# Designing a nanobody against a DUF2000 domain-containing protein

Target, a DUF2000 domain-containing protein from Alphaproteobacteria: MQEDLRLAIIVNPELPLGLLANTVGTISIGLGAKLPYIAARQLTDKSGTAIDISSDRPVPVLQADAETIRSIVLKAASFEERQAVVAFPAFARSMHVYAEYEKTFPDKELSSETIDGVGIAGPAKWVRSLTGSLKLLR

Starting nanobody, numbered sequentially rather than by an antibody scheme: QVQLVESGGGLVQAGGSLRLSCAASGSISDDDIPGWYRQAPGKQRELVAAIIFEGNIDYADSVKGRFTLSRDNAKNTVYLQMNSLKPEDTAVYYCNVQSIGNYWGQGTQVTVSS

Predicted complex (target, then binder):
């Protein structure tokens, strides 16, 4: 029943490599938490060593500029049938304690913020409509 | 595990054409992202073209208008039609399928002489 589910991550390619990697990684954790069934299995090798899987389906990483990412976040957040919208605003970079992030967020307007990346999950047609013109991260 | 086998490389004069083929040993899903990368001597591997979705093909700027990526689902094969070839297109071309993991072919040499 989850075969129509599509995922995509969109990230700003101008971020320094370490920040870009952290942004994608943090967004992936949020997607996994909202959709735990995509990674709810283990694999066991021939010696009996078990590991947890990462994802049971492809997760393309696309690129866009900050304004396009912001537009995608706002469009995705208003869609009733979305299964996940995980955004990483630029002001989160300086939040070392999650409680600070929680307290600061209500003082922000996402329509006015730089968004470093977004992960979306939902119906395939919807995901395509948001990402169909975007390029792969180089 | 899917194996990818490239063919169609070779030596061609500038202005000429080549068609690269990549045959997969198994089905390439509609969710998968098949494409081609290339690597010239002393340079990093770069994207040439990839099919992200039906109707959305991401081409490198340097090849737009000259190269065409297509697929034949019945044959589990991905094609790269390369027209108006230039010496700077000389590289090893690799078939790639991005799926749960990344699958790579062994590469095929394309050499464009002036």
């Amino acid at each position: 029943m989850q075969e129509d589910l599509r995922l995509a991550i969109i990230v700003n390619p101008e971020l320094p490599l370490g920040l870009l990697a952290n942004t994608v990684g943090t967004i992936s954790i949020g997607l996994g938490a909202k959709l735990p069934y995509i990674a709810a299995r283990q694999l066991t090798d021939k010696s009996g060593t078990a590991i947890d899987i990462s994802s049971d389906r492809p997760v393309p990483v696309l690129q866009a500029d900050a304004e396009t990412i912001r537009s995608i976040v706002l469009k995705a957040a208003s869609f009733e049938e979305r299964q996940a919208v995980v955004a990483f605003p630029a002001f989160a970079r300086s939040m070392h304690v999650y409680a600070e992030y929680e307290k600061t967020f209500p003082d922000k307007e996402l329509s006015s913020e730089t968004i470093d990346g977004v992960g979306i999950a939902g119906p395939a047609k919807w995901v395509r409509s948001l990402t169909g013109s975007l390029k792969l991260l180089r | 595990q899917v194996q990818l086998v490239e063919s169609g490389g070779g030596l061609v004069q500038a202005g000429g054409s080549l068609r690269l083929s990549c045959a997969a040993s198994g089905s390439i899903s509609d969710d998968d992202i098949p494409g081609w990368y290339r690597q010239a001597p002393g340079k990093q591997r770069e994207l040439v073209a990839a099919i992200i979705f039906e109707g959305n093909i991401d081409y490198a700027d340097s090849v737009k208008g000259r190269f065409t990526l297509s697929r034949d689902n019945a044959k589990n094969t991905v094609y790269l039609q390369m027209n108006s070839l230039k010496p700077e297109d000389t590289a090893v071309y690799y078939c790639n399928v991005q799926s749960i993991g990344n699958y790579w072919g062994q590469g095929t040499q394309v050499t464009v002489s002036s």

All structures and binding outcomes here are computed, not measured.

## Round 1: A50R+D58A

In the binder's CDR2, A50 grazes target L136, while D58 rests against K135, hydrogen-bonds to the L136 backbone and forms a salt bridge with R138. True or false: A50R+D58A strengthens binding?

Prediction: False; binding gets far weaker, and no reliable complex emerges. Removing a negative charge and adding a positive one probably suits the target's K135 and R138 poorly.

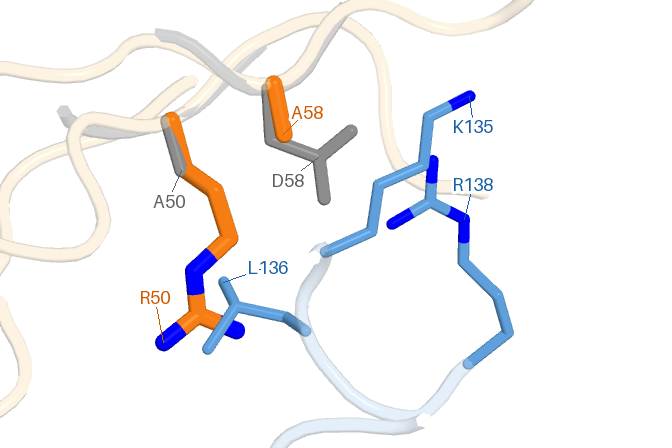
A50R+D58A laid onto the earlier pose near target K135, L136 and R138, with old side chains gray, new ones orange and target residues blue. In every panel, a dashed line is a polar contact in that particular model; the description keeps to bonds found in a majority of the models.

## Round 2: F53T+E54Y

Two CDR2 residues meet target R128: F53 through packing, E54 through a backbone hydrogen bond. How would you characterise the effect of F53T+E54Y?

Prediction: Strongly unfavourable; binding suffers, and the binder's placement becomes uncertain. Losing either the aromatic ring at 53 or the acid at 54 could be responsible.

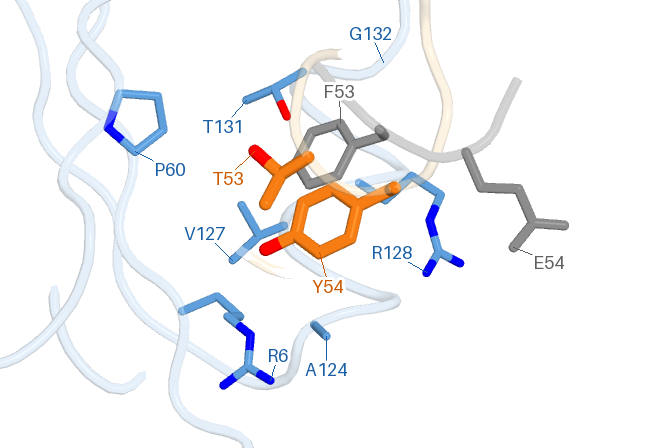
F53T+E54Y near target R6, P60, V127 and R128.

## Round 3: N56G+D58Y

Binder N56, in CDR2, lies against target G132 and hydrogen-bonds to its backbone; D58 holds K135, L136 and R138. Is N56G+D58Y likely to make the binder stickier?

Prediction: No, likely far less sticky, with no dependable binding position. Glycine has no side chain to bond with and tyrosine has no charge, so two neighbouring anchors may go together.

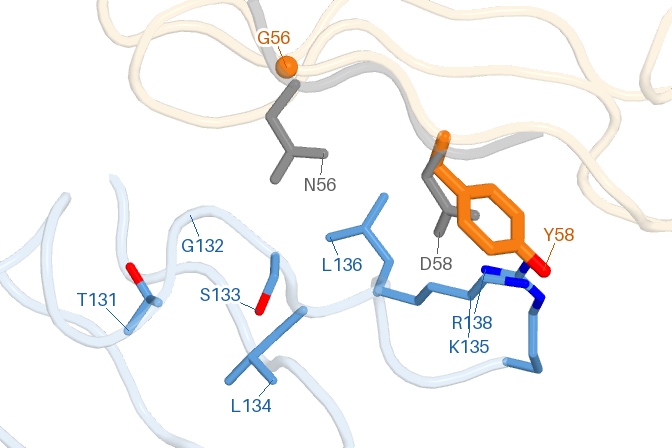
N56G+D58Y laid onto the earlier pose near target G132, K135, L136 and R138.

## Round 4: S99P

S99, in the binder's CDR3, only brushes target P58. What does S99P do to binding?

Prediction: Decline, and a steep one. The complex is no longer modelled convincingly. So faint a contact hardly explains this; proline may instead distort the loop by restricting its backbone and removing an amide hydrogen.

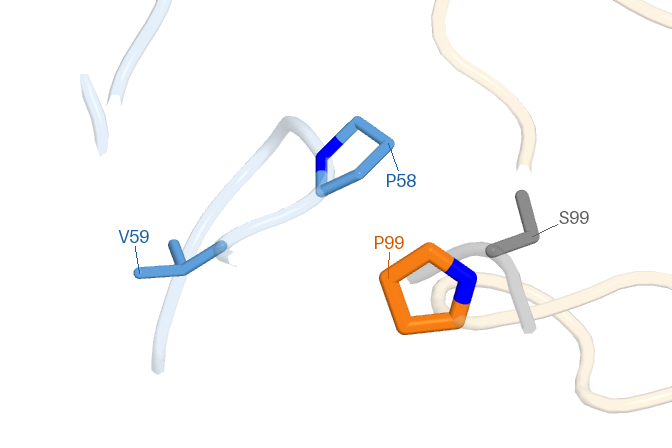
S99P beside target P58 and V59.

## Round 5: D31N+D58E

Binder D31, in CDR1, forms a salt bridge with target R6 and leans on P58, while D58 pairs with target R138. Is D31N+D58E a worse binder than the best design so far?

Prediction: Yes, it binds far worse, without a settled arrangement. Both substitutions look mild, but asparagine removes a charge and glutamate moves one farther out. Either could disrupt a salt bridge.

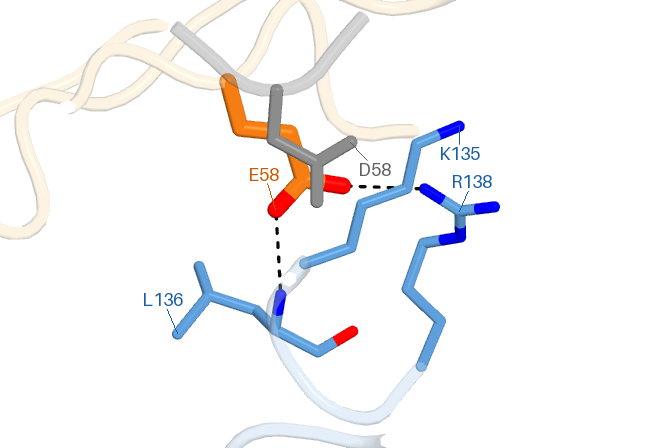
D58E near target K135, L136 and R138.

## Round 6: I33R+N56W

Binder I33, in CDR1, sits against target P60, and N56 bonds to the target's G132 backbone. True or false: I33R+N56W strengthens binding?

Prediction: False; binding gets much weaker, and no trustworthy fit appears. Arginine brings charge to a nonpolar contact, and tryptophan may be too bulky to replace a small amide.

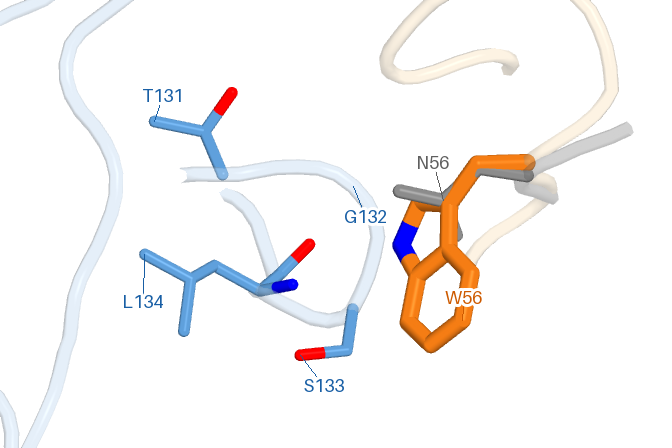
N56W laid onto the earlier pose near target T131, G132, S133 and L134.

## Round 7: D32G+D58V

Binder D32, in CDR1, makes only glancing contact with target P58, whereas D58 engages K135, L136 and R138. What is the effect of D32G+D58V?

Prediction: Highly unfavourable; the binder finds no clear position. Valine's side chain can form neither a salt bridge nor a hydrogen bond, a plausible cause, though glycine may also loosen CDR1.

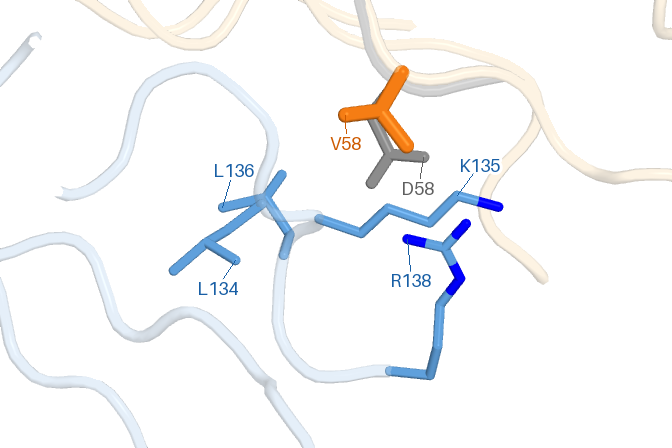
D58V laid onto the earlier pose near target K135, L136 and R138.

## Round 8: F53W+G55Y

In CDR2, F53 lies against target R128, and G55 makes no lasting contact. Is F53W+G55Y likely to make the binder stickier?

Prediction: Yes, likely stickier, and it becomes the best design so far. W53 packs against target R6, P60 and V127, while Y55 takes over R128 and hydrogen-bonds to T131. Binder E54 gains a salt bridge with R6, and N56 adds contact with S133 and a hydrogen bond to the L134 backbone. The larger rings probably fill unused space and seat the loop better, though their separate contributions are unknown.

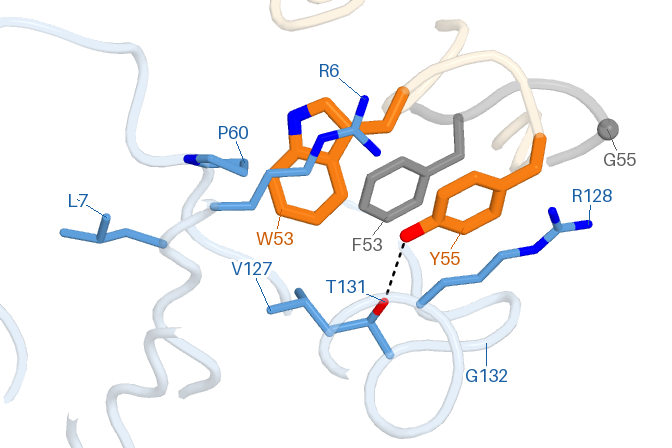
F53W+G55Y among target R6, P60, V127, R128 and T131.

## Round 9: D30I+D58N

Binder D30, in CDR1, skims target R6, and D58 still holds K135, L136 and R138. What verdict describes binding after D30I+D58N?

Prediction: Decline, a large one, leaving no credible complex. Asparagine keeps aspartate's size but not its charge, hinting that shape alone is insufficient at 58. D30I may contribute too.

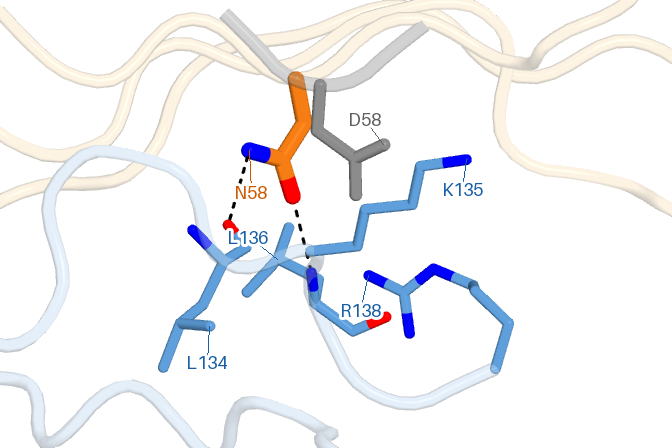
D58N near target K135, L136 and R138.

## Round 10: D58G+I100Y

Binder D58 pairs with target R138, and I100, in CDR3, rests on target D56 and R57. Does D58G+I100Y bind worse than the best design so far?

Prediction: Yes, far worse, and its placement is unresolved. Glycine removes the whole side chain at 58, which could be enough, so little can be concluded about tyrosine at 100.

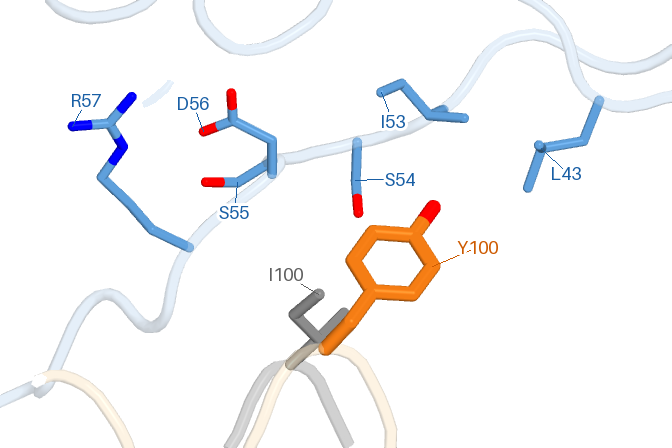
I100Y near target S55, D56 and R57.

## Round 11: Y55R+D58E

Binder Y55 packs against target R128 and bonds to T131; D58 engages K135, L136 and R138. True or false: Y55R+D58E strengthens binding?

Prediction: False; binding gets far weaker, with no stable fit to inspect. Arginine at 55 may repel target R128. Glutamate at 58 has now appeared in two large losses, though never alone.

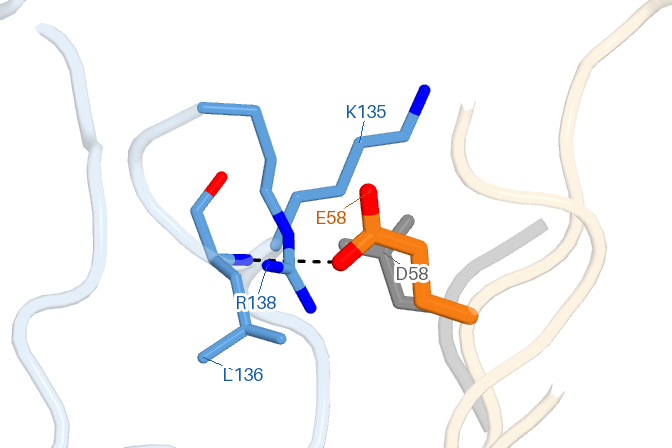
D58E beside target K135, L136 and R138.

## Round 12: Q98Y

Q98, in the binder's CDR3, makes only light contact with target V59 and P60. How would you characterise the effect of Q98Y?

Prediction: Favourable; binding improves, giving a new best design so far. Y98 packs against target P58 and V59 and hydrogen-bonds to the V59 backbone. Tyrosine likely suits this loop because it offers a ring for the nonpolar side chains and a hydroxyl for the backbone.

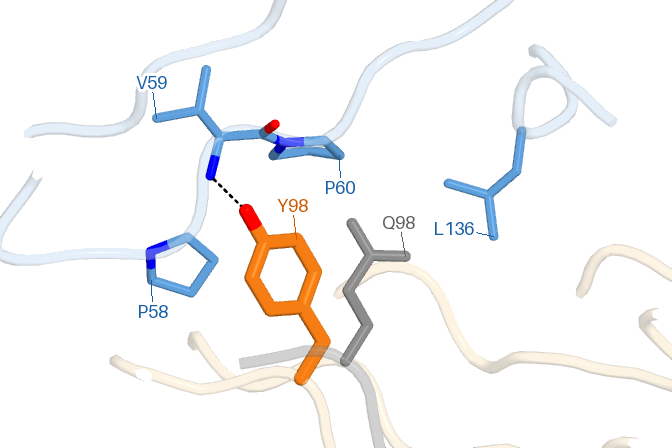
Q98Y near target P58, V59, P60 and L136.

## Round 13: D31G+Y98F

Binder D31 forms a salt bridge with target R6, and Y98 lies along P58 and V59, bonding to the latter's backbone. Is D31G+Y98F likely to make the binder stickier?

Prediction: No, likely less sticky. G31 merely grazes R6 and P58. F98 packs against P58, V59 and P60 but lacks the hydrogen bond. Either lost polar interaction, or both, could explain the drop.

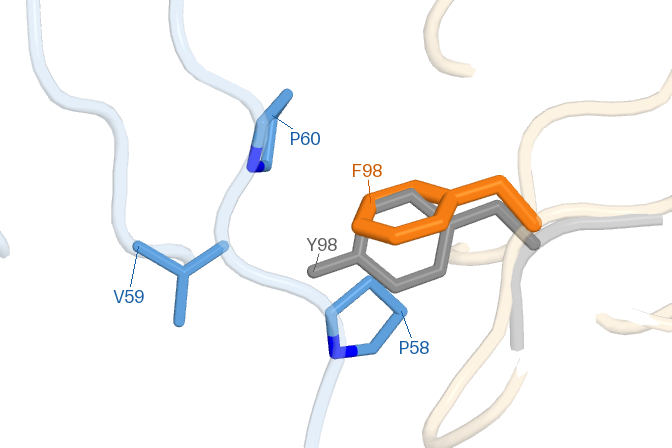
Y98F beside target P58, V59 and P60.

## Round 14: E54D+I100D

Binder E54 forms a salt bridge with target R6, and I100 rests on target D56. What does E54D+I100D do to binding?

Prediction: Improvement, making this the best design so far. Binder D54 keeps the salt bridge, D100 only brushes target S55 and D56, and binder I33 gains contact with P58. These contacts do not clearly explain the gain, and neither substitution can be credited alone.

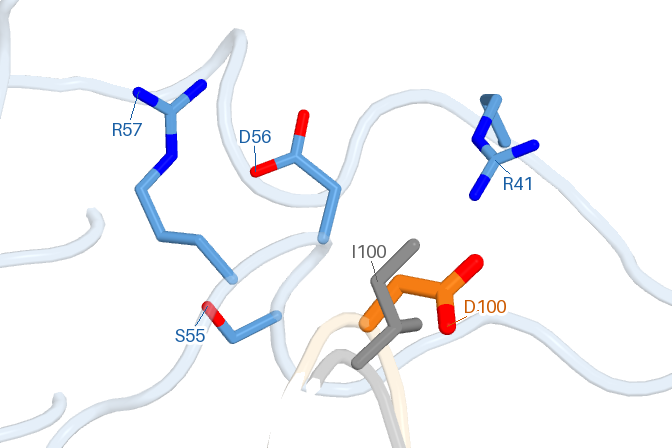
I100D near target R41, S55, D56 and R57.

## Round 15: D58F

Binder D58 retains its contact with target K135, its bond to the L136 backbone and its salt bridge with R138. Is D58F a worse binder than the best design so far?

Prediction: Yes, it binds far worse, and no convincing complex forms. This substitution isolates position 58, supporting the inference that a small acid matters here. A nonpolar ring can replace neither polar interaction.

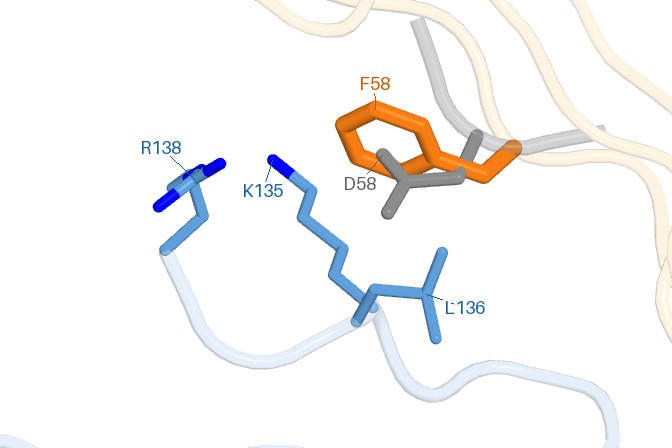
D58F near target K135, L136 and R138.

## Round 16: D30M

Binder D30 makes a backbone hydrogen bond to target R6. True or false: D30M strengthens binding?

Prediction: False; binding is essentially unchanged, and the best design so far keeps D30. M30 makes the same bond, probably because a backbone contact depends little on the side chain.

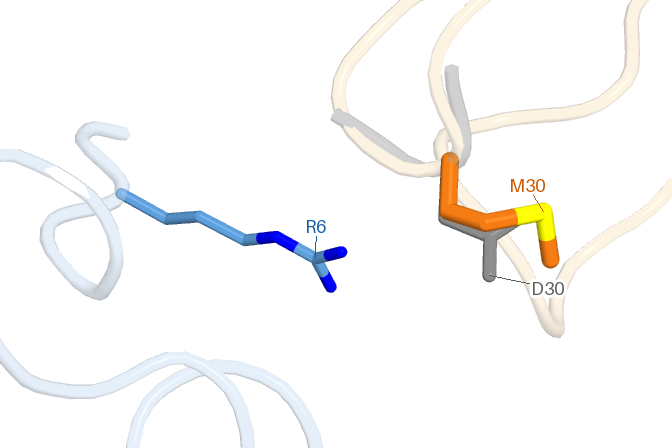
D30M beside target R6.

## The final design and what the target favours

The overall best carries F53W+E54D+G55Y+Q98Y+I100D. It is predicted to bind far better than the start, with moderate confidence in the modelled interface.

Final sequence: QVQLVESGGGLVQAGGSLRLSCAASGSISDDDIPGWYRQAPGKQRELVAAIIWDYNIDYADSVKGRFTLSRDNAKNTVYLQMNSLKPEDTAVYYCNVYSDGNYWGQGTQVTVSS

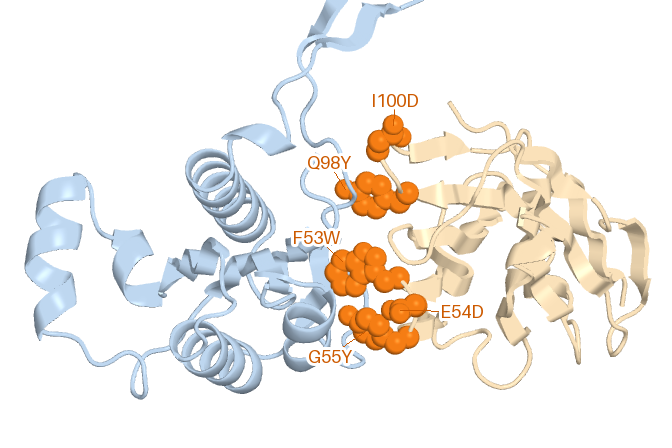
The final complex, with the target pale blue, the binder pale orange and side chains that differ from the start as orange spheres.

The predictions favour acids facing the target's basic residues: binder D31 and D54 at R6, D58 at R138, and framework D61 at K135. D58 looks especially important, since every variant replacing it fares far worse, although only D58F tests it alone.

They also favour aromatic side chains at three binder positions: W53 against target R6, L7, P60 and V127; Y55 against R128 and T131; and Y98 along P58 and V59. Both tyrosines add hydrogen bonds. Binder N56 supplies a small amide for the target's G132 and L134 backbone, while I33 gives nonpolar cover to P58 and P60, and I52 to L136. Position 30 tolerates methionine.

The predictions argue against replacing D58 or putting proline at 99. With less certainty, because these substitutions come in pairs, they also discourage arginine at 33, 50 or 55, removing the acid at 31 or 54, and giving up the side chains of N56 or Y98.